Scientist: A phenylalanine on one of the target's helices stands out at this site, with an arginine right beside it. The target is an XRE-family helix-turn-helix transcriptional regulator from Eubacteriales, possibly just one domain of it, and the binder is an antibody Fv.

Target: MTTGKKIKLIRTFRGLTQKELGDKSGIHEVAIRKYELGKNLPKPDQLRKIADALNVNVNALAEFDIQADGDVLPLLFAIDEVFSVELKDIDGEPGIFFKDKSLIQFLKDWQAMKELLAMGSQTMDNYNIWKTIRPSVTKVTHED

Starting design: VH: QVQLLESGAVLARPGTSVKISCKASGFDFTEYDSHWVKQRPGQGLEWIGGNYFETGRTMYDPKFQGRVTITADTSTSTVFMELSSLRSEDTAVYYCARGFSARFKYWGQGTLVTVSS VL: DIQMTQSPSSLSASVGDRVTITCKASQDILGFLSWYQQKPEKAPKSLIYYASFLIDGVPSRFSGSGSGTDYTLTISSLQPEDFATYYCLQALNYLPTFGGGTKVEIK

Predicted starting complex, target first:
Amino acid sequence: MTTGKKIKLIRTFRGLTQKELGDKSGIHEVAIRKYELGKNLPKPDQLRKIADALNVNVNALAEFDIQADGDVLPLLFAIDEVFSVELKDIDGEPGIFFKDKSLIQFLKDWQAMKELLAMGSQTMDNYNIWKTIRPSVTKVTHED
Amino acid sequence: QVQLLESGAVLARPGTSVKISCKASGFDFTEYDSHWVKQRPGQGLEWIGGNYFETGRTMYDPKFQGRVTITADTSTSTVFMELSSLRSEDTAVYYCARGFSARFKYWGQGTLVTVSS
Amino acid sequence: DIQMTQSPSSLSASVGDRVTITCKASQDILGFLSWYQQKPEKAPKSLIYYASFLIDGVPSRFSGSGSGTDYTLTISSLQPEDFATYYCLQALNYLPTFGGGTKVEIK
């Protein structure tokens, strides 16, 4: 999903008009409309204001253009430095496993979500809403 | 101003049909899904069915499957519910609602349908 | 079909009381639950969506909590205008279902 589609999805979920989102974020309604249509991309500071107004993690609204392993592998290495990734081979299939309890619970929840979606037992809108609001909103940093 | 205006009360005979309208104003018509909710006198709320505009799906509670038809006309910003083969237990207030996900944000005033025996 | 069991079906309370209403789903609904207040001869009014998010303009004495199958609406200090019937609604899938309702009456 594009950033603009994510903004519209969560704005509609929160029951906000484009004007109300603009007022809450300090961004003009016309700019909000252009972001949702994909005509403009919000810069990092604008995206943060929108995320705060929608009460979601700013990274949940970001787009990731993934074309090759160079777009993915550095992120996996960075994740390993923080969450200690374990590599295991299950029936000849290598897998990535997490030991962090919150990430384990997330993976269980995500598996359930994907199964419900595949069976038609969950709406695509609900799946996309969940993916966008599930990440923690609170930033906990000791260095920033 | 968002408004959902339902059509007027109906007095109907058993075995006939009724068609209720709900005209929307004040929001992008397809931005919210449409839902119909039944409430018999002194009873709880019961979901009948709805239109999910993103997917184009119309869904019905199995209790109403085969007797209810829910349609929408985007050119007039109006949603409709038709209930056929009316019975005395169909005497109820019928609400239109507009919502997204589990959030039924806007509600009509309700349409009383009375099925006289 | 996801069934919603709401309890109690009715309760009597005094102004100032803490009121707790519960809904139990027949399966995990992943927080896709909302709460509504309805007064006689009026349409329902949205209070809470996604289990715990308070609708703008709803008094802060209302709160929602829960996850998985178990969800709770709490009124921390009941007011005269809160005597009404309350409903939960799940909409995880394309077949939303209401709880049976809880009538809150003056004692």

How do they fit together?

Colleague: That phenylalanine is target F13, numbering sequentially along each chain. Heavy-chain F100 and S101 and light-chain Y49 and Y50 gather around it. Heavy-chain E31 pairs with target R11, while light-chain loops reach target M113 and N126. The structures and outcomes we discuss are all computed, with no experimental confirmation.

Scientist: If we make heavy-chain R103N, in CDR-H3, does binding suffer?

Colleague: No, predicted binding improves, so this becomes the current lead. The arginine hydrogen-bonds to the backbone of target F13 and R14, and asparagine keeps only the F13 bond. Elsewhere, heavy-chain Y32 and Y106 gain bonds to the backbone of target L16 and G15, respectively, and light-chain F32 meets target I129. A shorter, neutral side chain may let its neighbours settle closer.

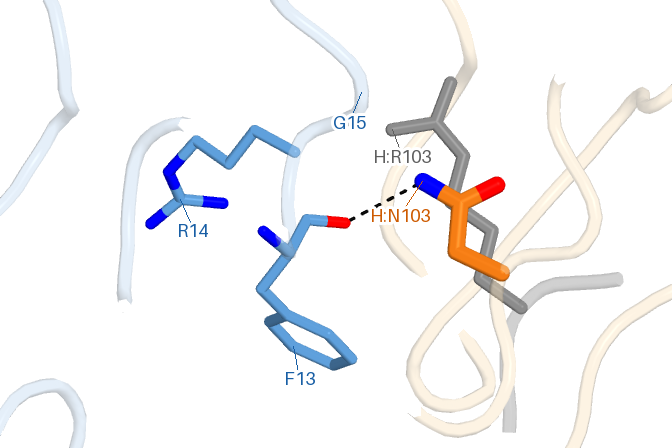
Heavy-chain R103N near target F13, R14 and G15, with the old side chain gray, the new one orange and the target's residues blue. The close-ups each come from a single predicted structure, whose polar contacts are dashed; only those that persist from model to model count as bonds in the text.

Scientist: After heavy-chain A102S/light-chain F32W, how does the binder compare with the current lead?

Colleague: It is predicted to bind worse, so neither swap stays. In CDR-H3, alanine and serine alike only graze target F13. In CDR-L1, tryptophan keeps the phenylalanine's contacts with target N126 and I129 and adds F13 and W130. The larger ring may crowd that space, but this trial can't separate the two swaps.

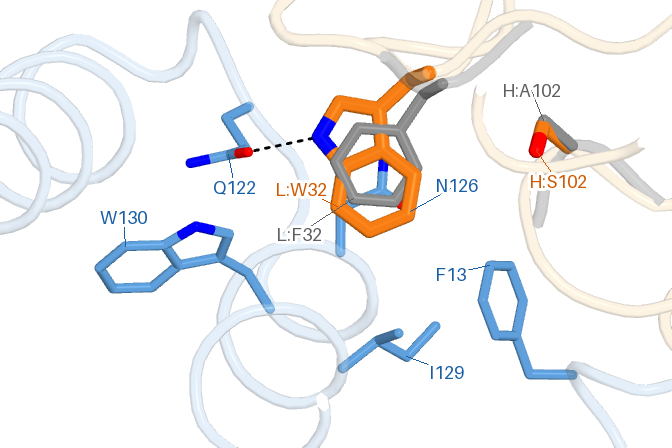
Light-chain F32W and heavy-chain A102S, with target F13, N126, I129 and W130.

Scientist: Does heavy-chain E31R/light-chain A91K weaken binding?

Colleague: Yes, the predicted loss is large, and both are dropped. In CDR-H1, the glutamate's salt bridge to target R11 disappears. Arginine hydrogen-bonds to target T12 and the K8 backbone, but brings positive charge close to K8 and R11. Light-chain position 91, in CDR-L3, keeps its backbone bond to target N126, and light-chain D56 gains a salt bridge to target R14. Repulsion is a plausible cause, though the lysine may contribute too.

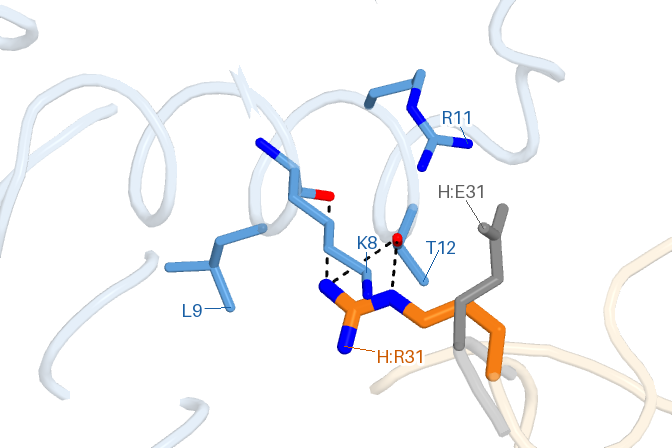
Heavy-chain E31R beside target K8, R11 and T12.

Scientist: Would binding suffer with light-chain F53Y?

Colleague: No, it is expected to hold steady, and the current lead stands. This CDR-L2 phenylalanine rests against target R14 and I133, whereas tyrosine just brushes them. That close fit seems to matter little here.

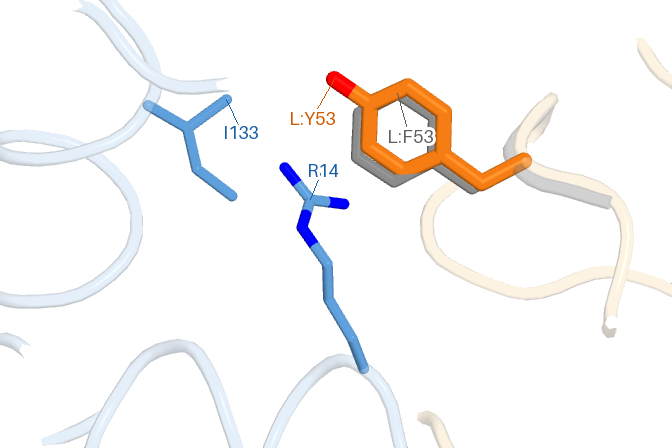
Light-chain F53Y beside target R14 and I133.

Scientist: How does heavy-chain Y32F compare with the current lead?

Colleague: It binds better in the prediction and is carried forward. Either ring in this CDR-H1 position lies against target T12 and G15, but removing the hydroxyl gives up the hydrogen bond to the target L16 backbone. The contacts alone don't explain the gain. Perhaps that bond doesn't repay the cost of taking the hydroxyl out of water.

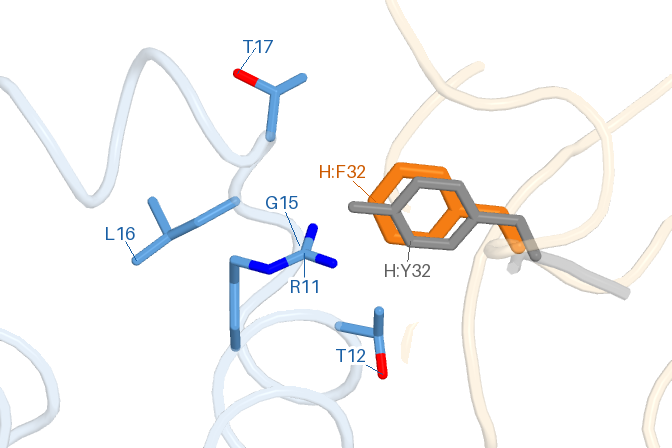
Heavy-chain Y32F near target T12, G15 and L16.

Scientist: Does heavy-chain N103Q weaken binding?

Colleague: Yes, computed binding falls sharply, so asparagine stays. Both amides bond to the target F13 backbone, and the only contact lost is between light-chain F32 and target I129. That hardly accounts for so large a drop. Since arginine also fares worse than asparagine, I infer that this spot has little room for a long side chain.

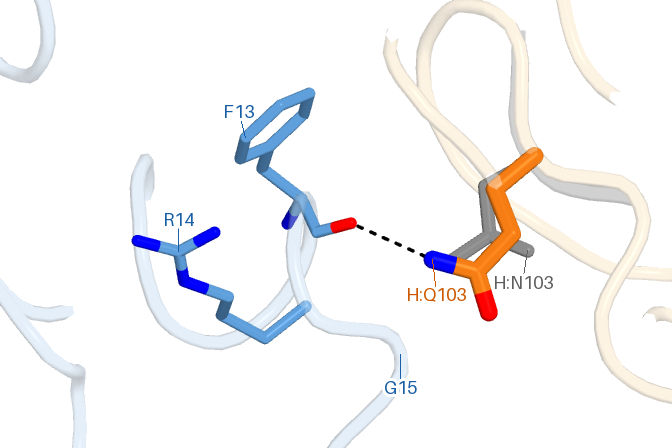
Heavy-chain N103Q near target F13, R14 and G15.

Scientist: If we make heavy-chain E31D/light-chain L30I, does binding suffer?

Colleague: No, modelled binding improves, and both swaps join the current lead. Where glutamate pairs only with target R11, aspartate forms salt bridges with K8 and R11, still touching T12. In CDR-L1, isoleucine covers target M113 and L116 as leucine does, and light-chain F32 picks up target F13. A short acid seems well suited to that basic patch, but neither swap is tested alone.

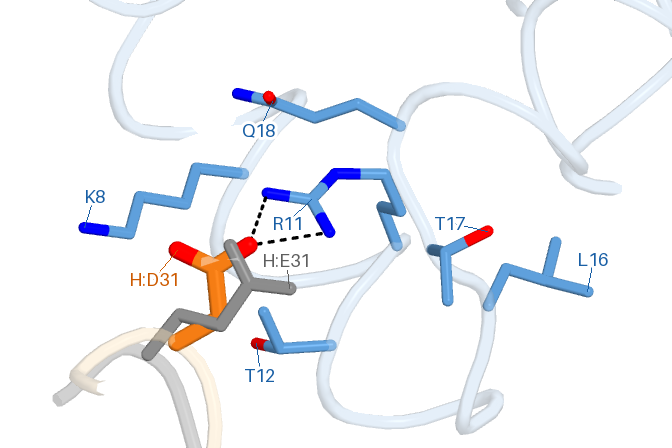
Heavy-chain E31D beside target K8, R11 and T12.

Scientist: Where does light-chain Y94N leave us against the current lead?

Colleague: Predicted binding is comparable, and we keep tyrosine. Its ring, in CDR-L3, leans on target T123, which asparagine scarcely reaches. That suggests the contact contributes little.

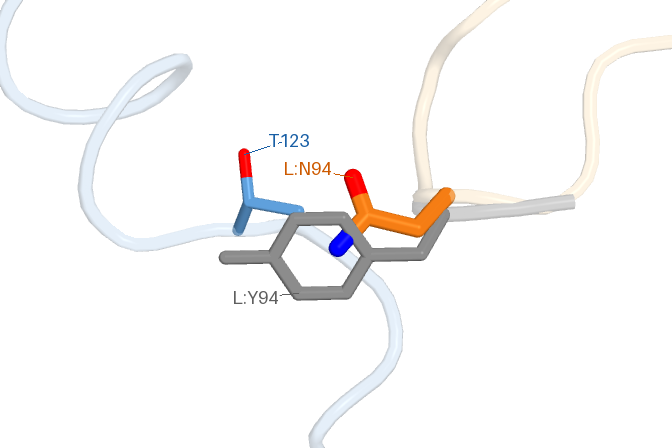
Light-chain Y94N beside target T123.

Scientist: Does light-chain I30F/L92G weaken binding?

Colleague: Yes, the prediction is weaker, so the pair is set aside. Phenylalanine adds target A112 to the M113 and L116 contacts, while light-chain D28 ends up near target D109, a like charge. In CDR-L3, glycine loses leucine's packing against target S121 and Q122, and its backbone bonds to Q122 instead of N126. Light-chain Y94 also trades target T123 for a backbone bond with S121. The bulkier ring or the more flexible loop could be responsible.

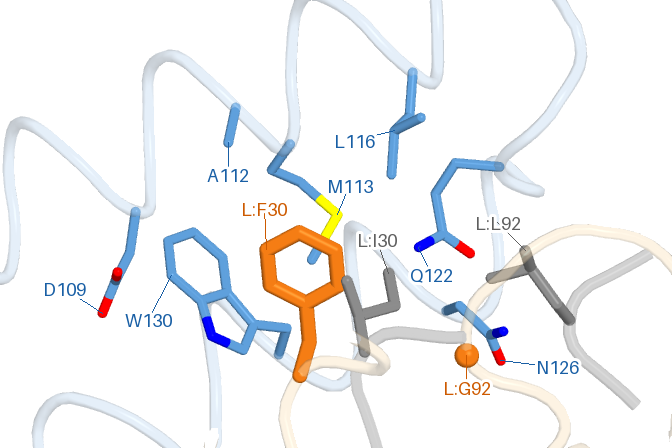
Light-chain I30F/L92G, with target D109, A112, M113, L116, Q122 and N126.

Scientist: Would binding suffer with heavy-chain K105Q/light-chain I30F?

Colleague: Yes, it is expected to, and the current lead is unchanged. The CDR-H3 lysine lies against target G15 and bonds to its backbone, whereas glutamine bonds to the R14 backbone instead. Phenylalanine again reaches target A112, light-chain F32 gains target W130, and light-chain L92 loses target S121. Both trials with light-chain I30F fare worse, which casts suspicion on the ring, though each includes another swap.

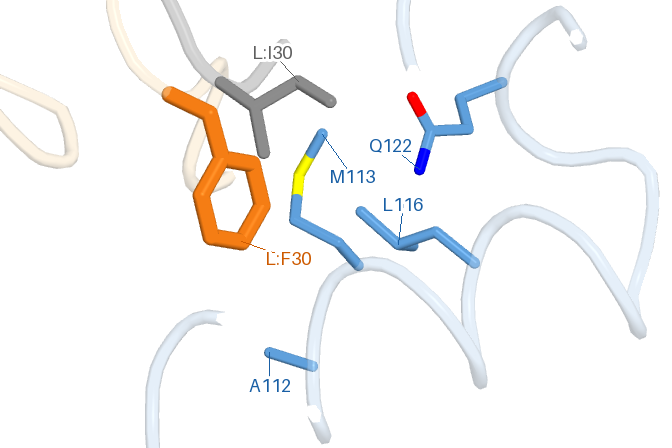
Light-chain I30F beside target A112, M113 and L116.

Scientist: After heavy-chain F100T/light-chain Y50I, how does the binder compare?

Colleague: It is predicted to bind far worse, and neither swap is kept. The CDR-H3 phenylalanine nestles among target L9, T12, F13, D125 and I129, while threonine reaches only F13. In CDR-L2, isoleucine retains tyrosine's contact with target F13 and adds I133. Light-chain F32 also loses target F13 and I129, and light-chain L92 loses S121. Emptying that largely hydrophobic pocket is the likeliest cause, although the swaps aren't separated.

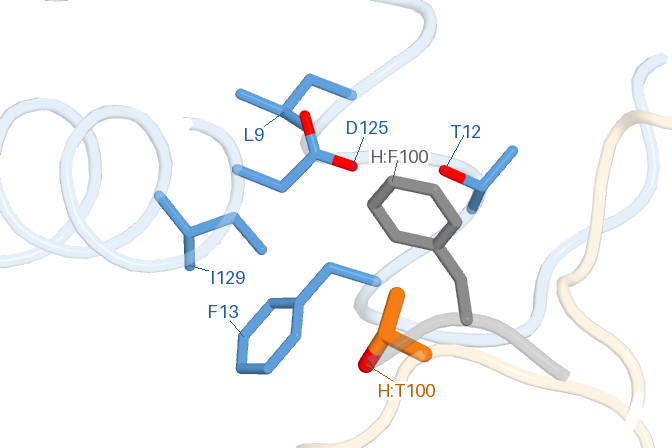
Heavy-chain F100T among target L9, T12, F13, D125 and I129.

Scientist: Does heavy-chain Y52R weaken binding?

Colleague: No, predicted binding looks unaffected, and tyrosine stays. It sits in CDR-H2 with no consistent target contact, while arginine forms a salt bridge with target D125. Ordering a flexible side chain and displacing water may cost about as much as that pairing returns.

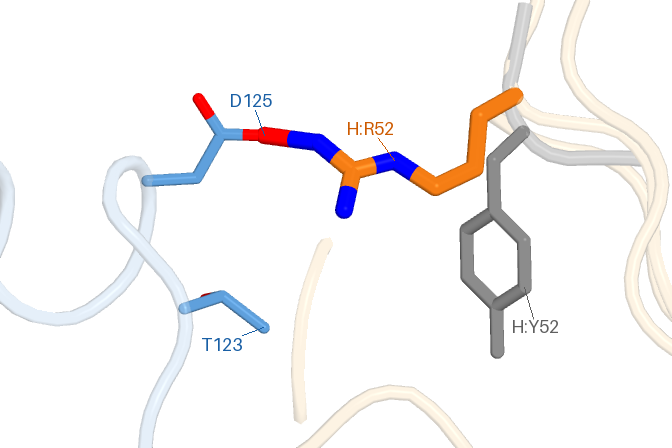
Heavy-chain Y52R near target T123 and D125.

Scientist: If we make light-chain F53Y on the current lead as it now stands, does binding suffer?

Colleague: No, computed binding again holds steady, so the swap isn't adopted. This time phenylalanine touches only target I133, and tyrosine lies against both R14 and I133. The contacts shift the opposite way from before with the same outcome, so either ring seems acceptable.

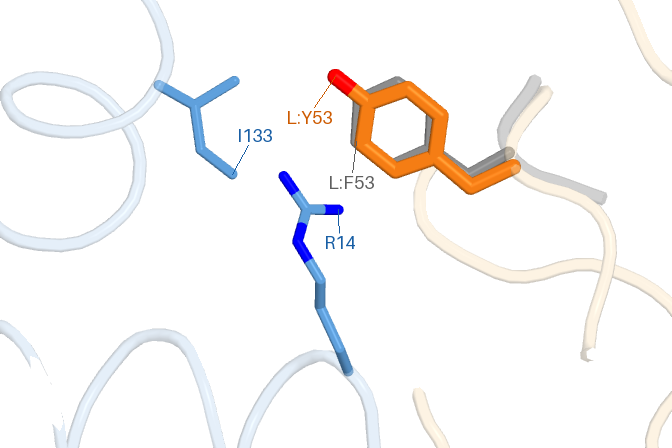
Light-chain F53Y in the updated design, with target R14 and I133.

Scientist: How does light-chain Y50E compare with the current lead?

Colleague: It binds worse in the prediction, so tyrosine remains. Glutamate still touches target F13, but light-chain F32 loses that residue and light-chain L92 loses target S121. A carboxylate is probably a poor substitute for an aromatic ring against a nonpolar surface.

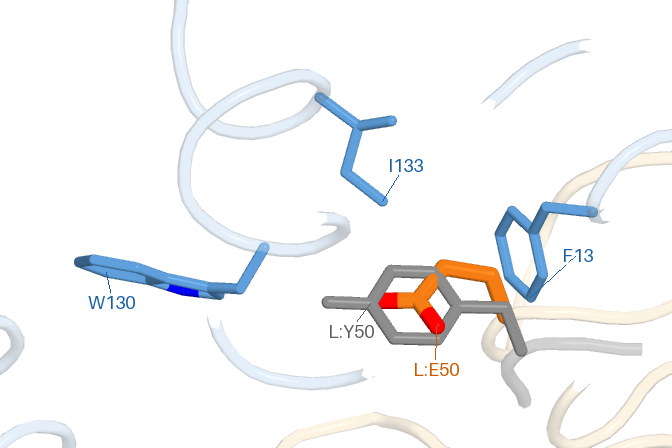
Light-chain Y50E near target F13, W130 and I133.

Scientist: Which design comes out best overall?

Colleague: The one carrying heavy-chain E31D/Y32F/N103 in place of the original residues, that is, heavy-chain E31D/Y32F/R103N, together with light-chain L30I. It is predicted to bind far better than the start, with a confidently modelled interface.

Final design: VH: QVQLLESGAVLARPGTSVKISCKASGFDFTDFDSHWVKQRPGQGLEWIGGNYFETGRTMYDPKFQGRVTITADTSTSTVFMELSSLRSEDTAVYYCARGFSANFKYWGQGTLVTVSS VL: DIQMTQSPSSLSASVGDRVTITCKASQDIIGFLSWYQQKPEKAPKSLIYYASFLIDGVPSRFSGSGSGTDYTLTISSLQPEDFATYYCLQALNYLPTFGGGTKVEIK

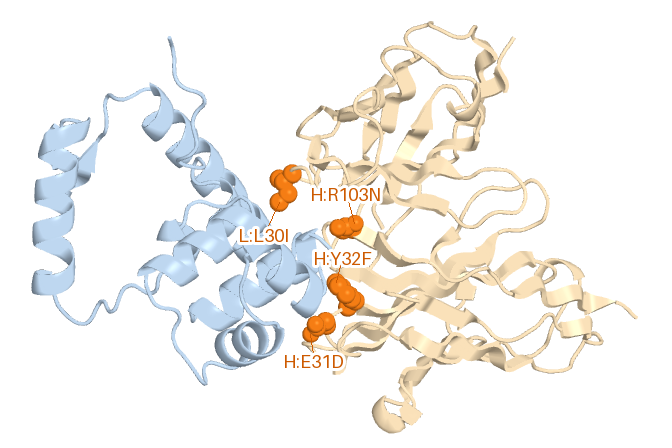
The whole final complex, with the target pale blue, the binder pale orange and the side chains that differ from the start as orange spheres.

Scientist: So what does this target want from a binder?

Colleague: The predictions favor aromatic rings around target F13, with heavy-chain F100 filling the adjoining pocket and light-chain F32 and Y50 alongside. They favor a short acid at heavy-chain 31 facing target K8 and R11, phenylalanine at heavy-chain 32 against T12 and G15, and a short amide at heavy-chain 103 for the F13 backbone. The best design also keeps heavy-chain K105 at target G15, aliphatic light-chain I30 against M113 and L116, and light-chain L92 near Q122 and N126. Heavy-chain 52 and light-chain 53 and 94 tolerate the swaps tried.

The clearest things to avoid are a longer side chain at heavy-chain 103 and an acid at light-chain 50. With less certainty, because those swaps come in pairs, the predictions also disfavor positive charge at heavy-chain 31, a small residue at heavy-chain 100, and extra bulk at light-chain 30 or 32.